# Minibinder mutants against an archaeal RING-H2 finger protein

The target was a RING-H2 finger protein from a Nitrososphaeria archaeon.

Target sequence: MKRIKIGKPVSKGLWNPWAIEEVKKTTPPPPKLETKRICVVCLSEISEGAPVIECPYCGAIGHENCFEDWITMKSRCPLCRRPITL

Starting binder sequence: MPPEVEAVSTRVLRLVKRRLIEMQGGDPSPATPEEVVAAFRAAARELPPGDIIRDILEASADLHQRDIERGSTARVRSAFREILAVS

This is the structural model for those sequences.
Amino acid sequence: MKRIKIGKPVSKGLWNPWAIEEVKKTTPPPPKLETKRICVVCLSEISEGAPVIECPYCGAIGHENCFEDWITMKSRCPLCRRPITL
Amino acid sequence: MPPEVEAVSTRVLRLVKRRLIEMQGGDPSPATPEEVVAAFRAAARELPPGDIIRDILEASADLHQRDIERGSTARVRSAFREILAVS
Repeated sequence: MKRIKIGKPVSKGLWNPWAIEEVKKTTPPPPKLETKRICVVCLSEISEGAPVIECPYCGAIGHENCFEDWITMKSRCPLCRRPITL
Repeated sequence: MPPEVEAVSTRVLRLVKRRLIEMQGGDPSPATPEEVVAAFRAAARELPPGDIIRDILEASADLHQRDIERGSTARVRSAFREILAVS
């Protein structure tokens, strides 16, 4: 499983959701001094390298386990409410 | 991270901080993990049903409550740090 997982759009059959995977350049950007990401579900810090899930519609991000739990219960993005499956 | 997502997280944290301050009689610190969960729920009750911020507050409270019941406080302590840090 990749460290970053994008939730699938409900519009099946028209898109290959795995084709959205971005290829990182060989020269990664330097770490930002104040880059901090907050999980939209639990409101705690997302550590560098922690597995995350990102909504393909609005970019809402959360810990993989937090997002999975939310989607299992609600079937929708916690922010934009569009249907998502994992 | 889109600016809209950052603004929502900031608003959620501010609502929880305000409720925590009220519950503590002024200073939001120190607080127990249970008091932090209660602040999430109190903040949610201030919002109408169906509000997306309310849904986030309730889900976060449920998640942290589950952690506490399992004997884990690391995630709620991290959220508490963010609550204290928000302006």

Every structure and outcome here reflects how a prediction model saw the interface, and none was measured in a laboratory.

## 1. Ser9 to Arg

Changing Ser9 to Arg in helix 1 made the binder less likely to bind, by the model, than the starting design, which served as the first baseline. Serine had rested against target Ile38. The mutant could not be placed reliably on the target, so a poor match between a long, charged side chain and this nonpolar spot was only an inference. The edit was dropped.

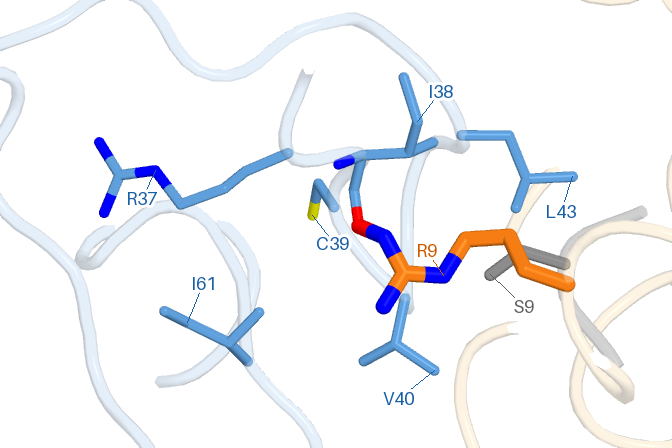
Binder Ser9 (gray) to Arg (orange), with target residues including Ile38, Val40 and Leu43 in blue. The close-ups each come from a single predicted structure, whose polar contacts are dashed; the text goes by what most predictions agree on, which may be fewer bonds.

## 2. Asp51 to Leu

Asp51 to Leu, in the binder loop before helix 3, was expected to make little difference. Both residues only grazed target Arg81, although binder Leu63 picked up a contact with target Val41. The side chain at position 51 probably lay too far out for its charge to matter, and the baseline kept Asp51.

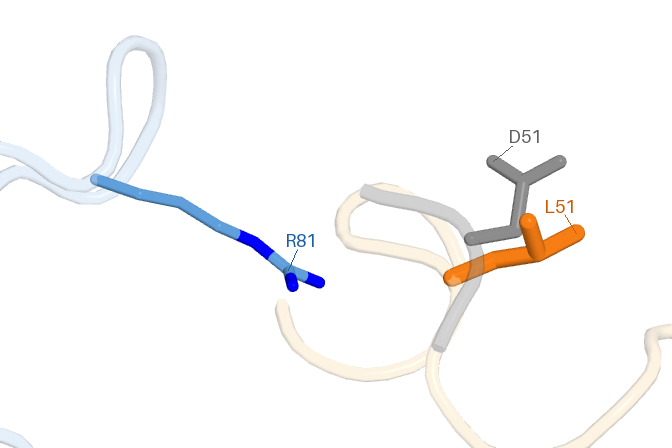
Binder Asp51 to Leu, beside target Arg81.

## 3. Ser9 to Ile

Ser9 to Ile was expected to help, and this mutant became the baseline. Like serine, isoleucine lay against target Ile38, but its branched hydrocarbon presumably made a better partner there than either a small polar group or a charged arginine. The improvement came despite the loss of a salt bridge between binder Arg66 and target Asp69.

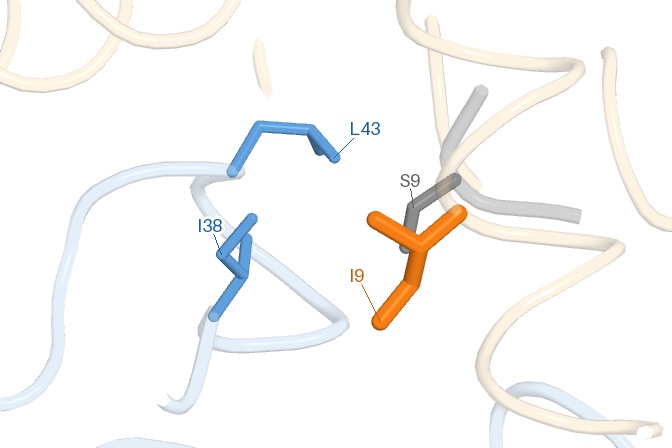
Binder Ser9 to Ile, with target Ile38 and Leu43.

## 4. Val12 to Ser

With Val12 to Ser in helix 1, the binder was far more likely to bind, by the model. Position 12 touched target Leu43 before and after, and the gains appeared nearby: binder Ile9 now reached target Val40 and Leu43, while binder Ile56 met target Val40. Removing the branched valine may have let the surrounding nonpolar side chains settle closer to the target. Ser12 joined Ile9 in the baseline.

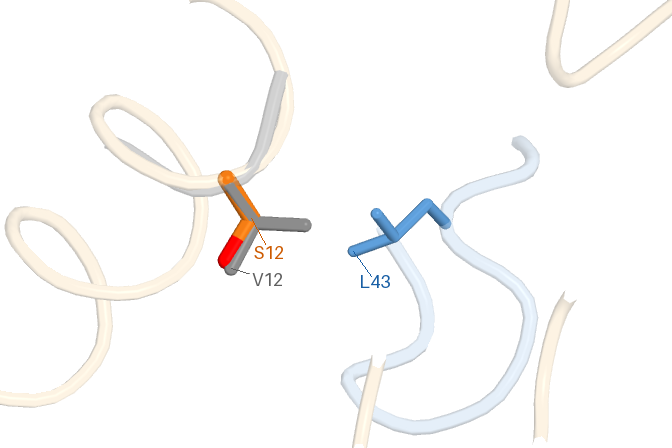
Binder Val12 to Ser, next to target Leu43.

## 5. Ala79 to Tyr

Ala79 to Tyr, in binder helix 4, was expected to hurt badly and was not kept. Alanine had sat against target Ser44, whereas tyrosine only skimmed that residue and neighboring Leu43. Binder Ser60 and His64 lost their hydrogen bonds to the backbone of target Cys42, and binder Leu13 left target Leu43. New contacts from binder Ile56 and Arg75 did not compensate. The ring seemed too large for a site where the proteins approached closely.

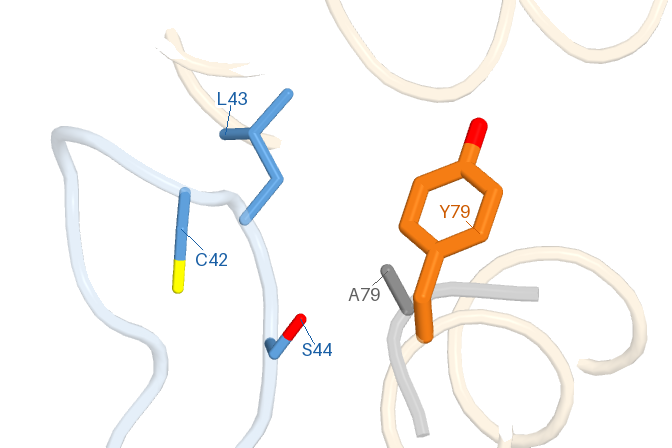
Binder Ala79 to Tyr near target Cys42, Leu43 and Ser44, with the old binder laid onto the new pose.

## 6. Val8 to Ile

The model rated the Val8 to Ile mutant less likely to bind, so valine stayed. Either side chain on helix 1 contacted target Leu79, but in the mutant binder Ser12 parted from target Leu43 and binder Ile56 from target Trp70. Even one extra carbon may have been enough to disturb the fit elsewhere.

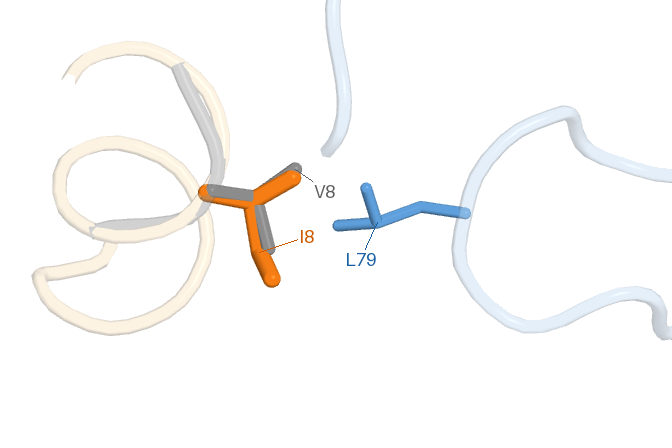
Binder Val8 to Ile beside target Leu79, with the old binder superimposed on the new pose.

## 7. Ser12 to Ala

Ser12 to Ala left the binder about as likely to bind, by the model. Serine had nestled against target Leu43, while alanine made only slight contact. Since the hydroxyl could go without a clear cost, serine's advantage over valine probably came from its small size. The baseline retained Ser12.

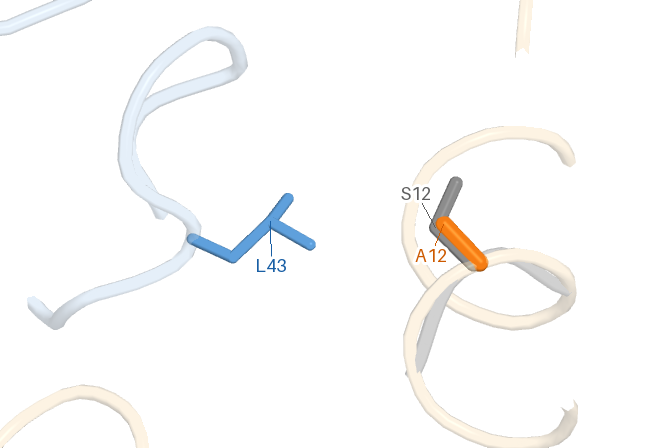
Binder Ser12 to Ala, alongside target Leu43.

## 8. Ala59 to Phe

Ala59 to Phe, in helix 3, made the binder more likely to bind, by the model. Alanine had reached only target Trp70. Phenylalanine spread across Asp69, Trp70 and Met73 on the target's helix and also met Val41 in a target loop. Covering this largely nonpolar patch with a ring apparently outweighed the contacts lost between binder Pro2 and target Gly59 and between binder Ile56 and target Val40. Phe59 was carried forward with Ile9 and Ser12.

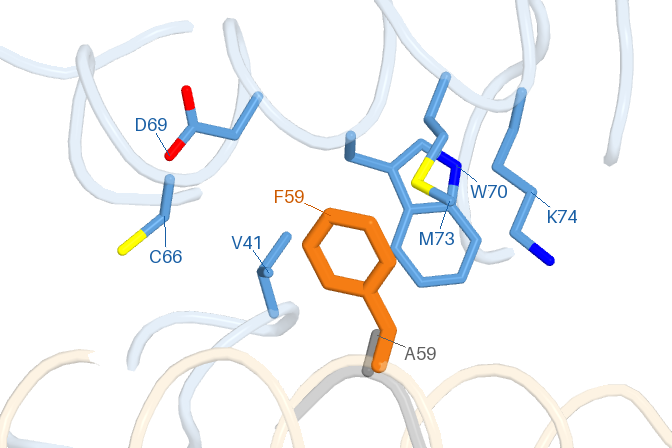
Binder Ala59 to Phe, among target residues including Val41, Asp69, Trp70 and Met73.

## 9. Pro2 to Ser

Pro2 to Ser, near the binder's N terminus, was expected neither to help nor to hurt. In the baseline, proline only brushed target Cys58 and Gly59, and serine kept just a faint contact with Cys58. A backbone hydrogen bond from binder Asp51 to target Arg81 also disappeared without evident cost. This end of the chain seemed to contribute little, and Pro2 remained.

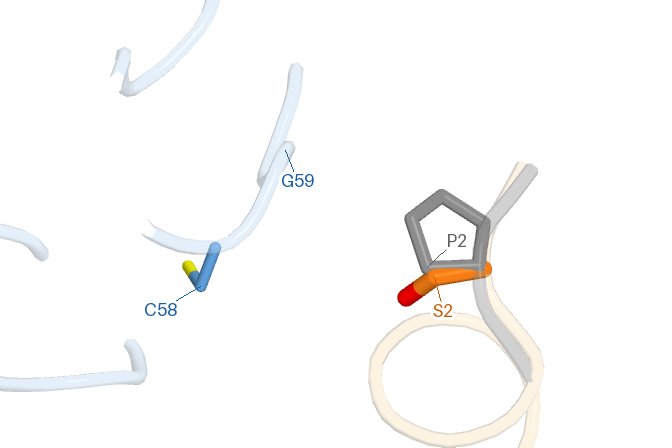
Binder Pro2 to Ser, near target Cys58 and Gly59.

## 10. Ile56 to Phe

Ile56 to Phe, in binder helix 3, was expected to hurt. The ring preserved isoleucine's contact with target Trp70 and added target Val40, while binder Pro2 regained target Gly59. However, binder Ser12 lost target Leu43, and target Cys42 lost both its backbone hydrogen bond with binder Ser60 and its contact with binder Leu63. The larger side chain plausibly gained its own contact at its neighbors' expense. The baseline was unchanged.

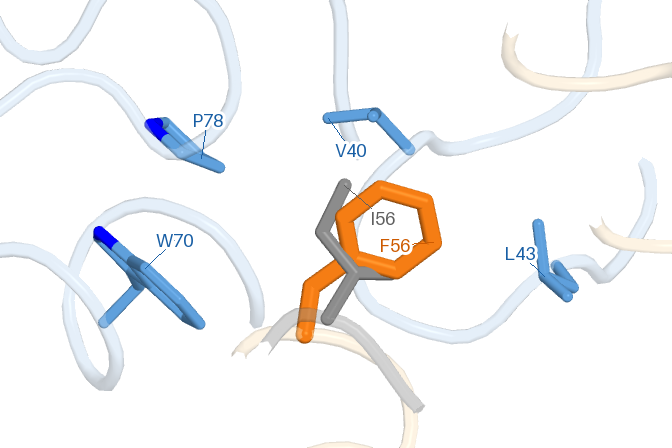
Binder Ile56 to Phe with target Val40, Leu43, Trp70 and Pro78, the old binder overlaid on the new pose.

## 11. Asp55 to Val

Asp55 to Val, also in helix 3, left the binder far less likely to bind, by the model. Aspartate had formed a salt bridge with target Arg81, which an uncharged valine could not supply. That loss was a likely cause, though the mutant gave no trustworthy arrangement of the complex in which to check it. Asp55 was retained.

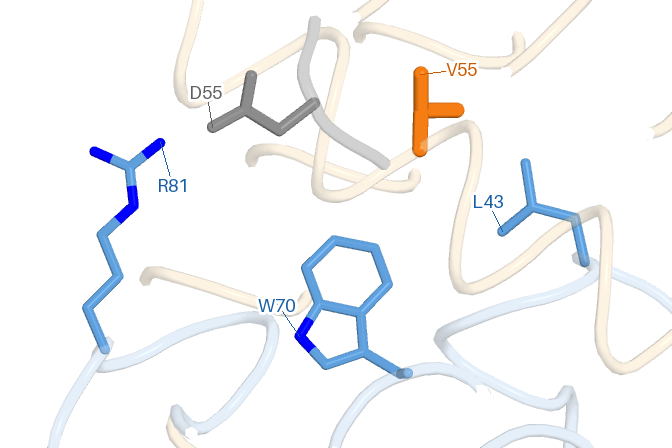
Binder Asp55 to Val with target Leu43, Trp70 and Arg81, the mutant laid onto the earlier design's pose.

## 12. Val5 to Ile

Val5 to Ile, in binder helix 1, was predicted to be roughly neutral and was not adopted. Isoleucine held valine's contacts with target Ala60 and Leu79 and extended to target Gly59, while binder Asp51 lost its backbone hydrogen bond to target Arg81. Position 5 appeared to have room for the extra carbon that position 8 had not tolerated.

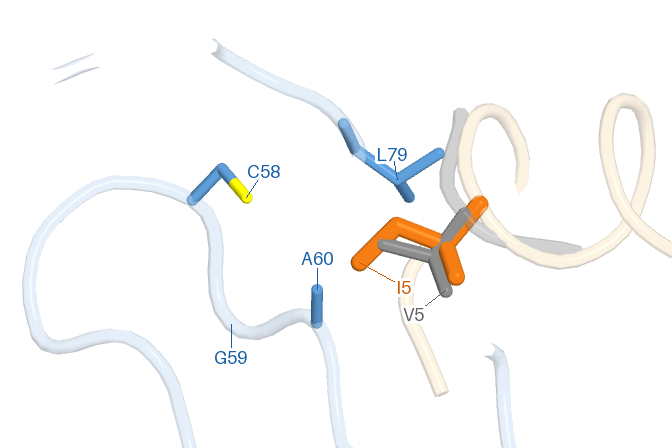
Binder Val5 to Ile, with target Cys58, Gly59, Ala60 and Leu79.

## 13. Ile56 to Trp

The Ile56 to Trp mutant was much less likely to bind, by the model, and was set aside. Where isoleucine had leaned on target Trp70, tryptophan also touched target Leu43 and Pro78 and formed a hydrogen bond to the backbone of target Val40. But the whole binder shifted. Despite some new contacts elsewhere, its Val5, Val8 and Ile9 came away from target Ala60, Leu79 and Ile38, respectively. Together with the phenylalanine mutant, this suggested a penalty that grew with bulk at position 56.

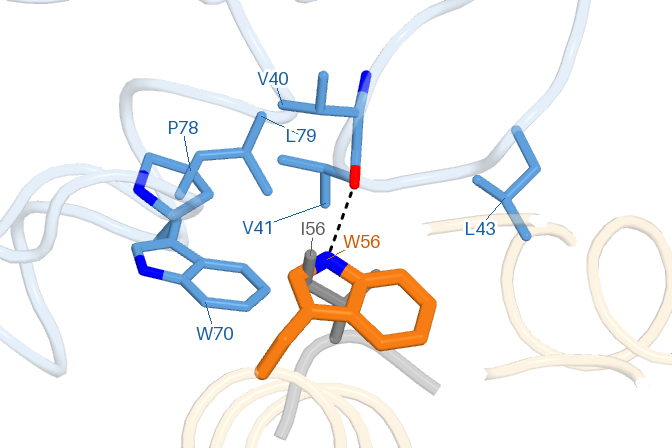
Binder Ile56 to Trp, amid target residues including Val40, Leu43, Trp70 and Pro78.

## 14. Ser60 to Phe

Ser60 to Phe, in binder helix 3, was expected to hurt severely. Serine had made hydrogen bonds to the backbone of target Val41 and Cys42, whereas phenylalanine, lacking a hydroxyl, pressed against target Val41 and Trp70. The binder moved, gaining contacts through Met1, Pro2 and Asp55 but losing others through Val5, Val8 and Ser12. Both the missing hydrogen bonds and the added bulk could have contributed, and this mutant did not separate them. Ser60 stayed in the baseline.

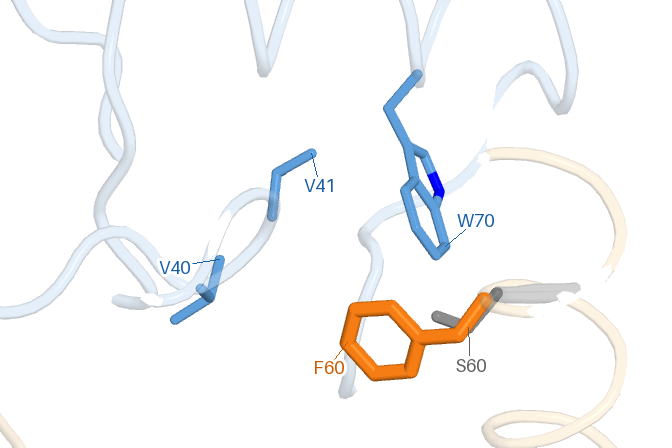
Binder Ser60 to Phe near target Val40, Val41 and Trp70, with the old binder placed onto the new pose.

## 15. Glu82 to Val

After Glu82 to Val in helix 4, the binder was about as likely to bind as the baseline, by the model. Glutamate had touched target Lys36, Ile38 and Ser44, forming a salt bridge with the lysine but lying near the negative charge of target Glu45. Valine contacted target Ile38, Ser44 and Glu45, and binder Ser12 slipped off target Leu43. Removing an attraction and a repulsion together may have evened out. The edit was not carried forward.

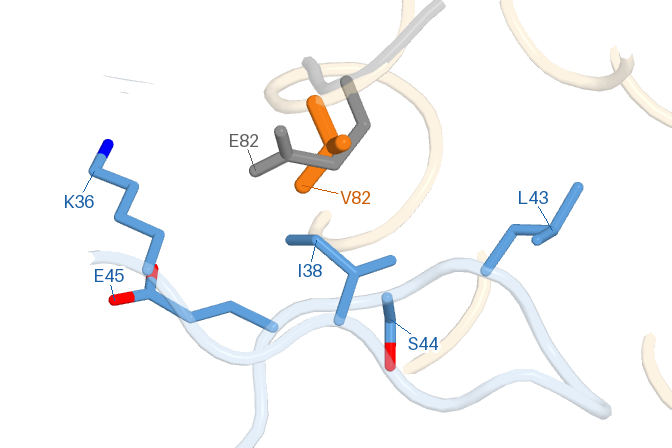
Binder Glu82 to Val, with target residues including Lys36, Ile38, Ser44 and Glu45.

## 16. Ser78 to Asp

Ser78 to Asp, also in binder helix 4, was expected to have little effect. Serine's hydrogen bond to the backbone of target Glu45 gave way to a marginal contact between aspartate and target Ser44. That hydrogen bond therefore seemed dispensable, but the edit offered no clear gain and Ser78 remained.

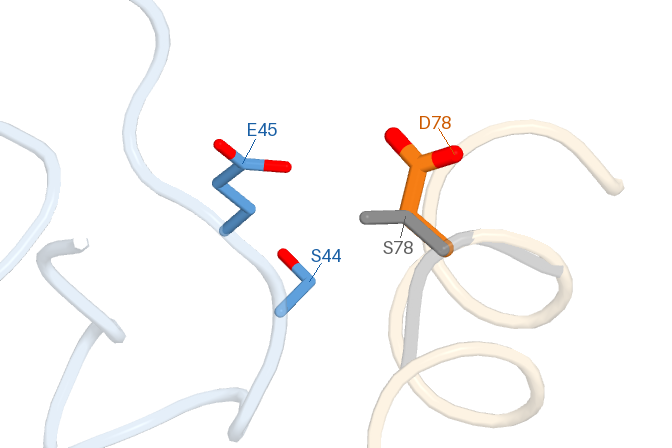
Binder Ser78 to Asp, beside target Ser44 and Glu45.

## The final design and the target's preferences

The best design overall was mutant 8, which combined Ser9 to Ile, Val12 to Ser and Ala59 to Phe. By the model, it was far more likely to bind than the starting design, and its interface was predicted with confidence.

Final binder sequence: MPPEVEAVITRSLRLVKRRLIEMQGGDPSPATPEEVVAAFRAAARELPPGDIIRDILEFSADLHQRDIERGSTARVRSAFREILAVS

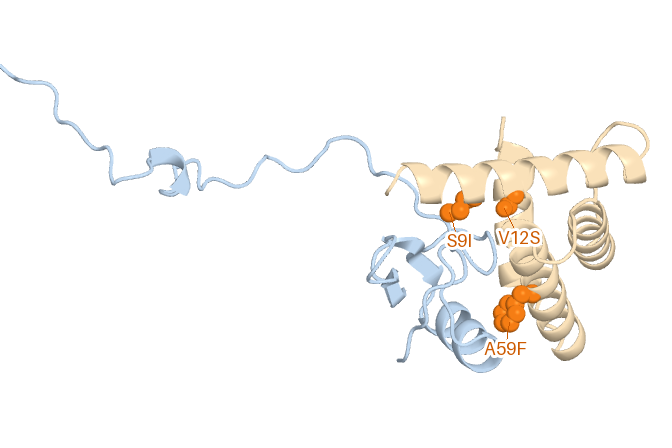
The whole final complex, with the target in pale blue, the binder in pale orange and the side chains that differ from the start as orange spheres.

The predictions favored nonpolar side chains sized to the target's nonpolar patches. Binder Ile9 covered target Ile38, Val40 and Leu43, binder Val5 and Val8 met target Leu79, and binder Ile56 and the aromatic Phe59 shared target Trp70. Facing target Leu43, binder position 12 did best with a small residue, either serine or alanine.

Among polar contacts, the predictions favored keeping the acidic binder Asp55 opposite target Arg81, and the small hydrogen bond donor Ser60 against the backbone of target Val41 and Cys42. Binder His64 also engaged that backbone but was never varied. Binder positions 2, 5, 51, 78 and 82 each tolerated the one substitution tried.

The changes to avoid, by the model, were arginine at binder position 9, valine in place of Asp55, and extra bulk at positions 8, 56, 60 and 79. Of the sites given an aromatic ring, only position 59 benefited, apparently because the ring could lie across the target's helix while leaving most of the interface in place.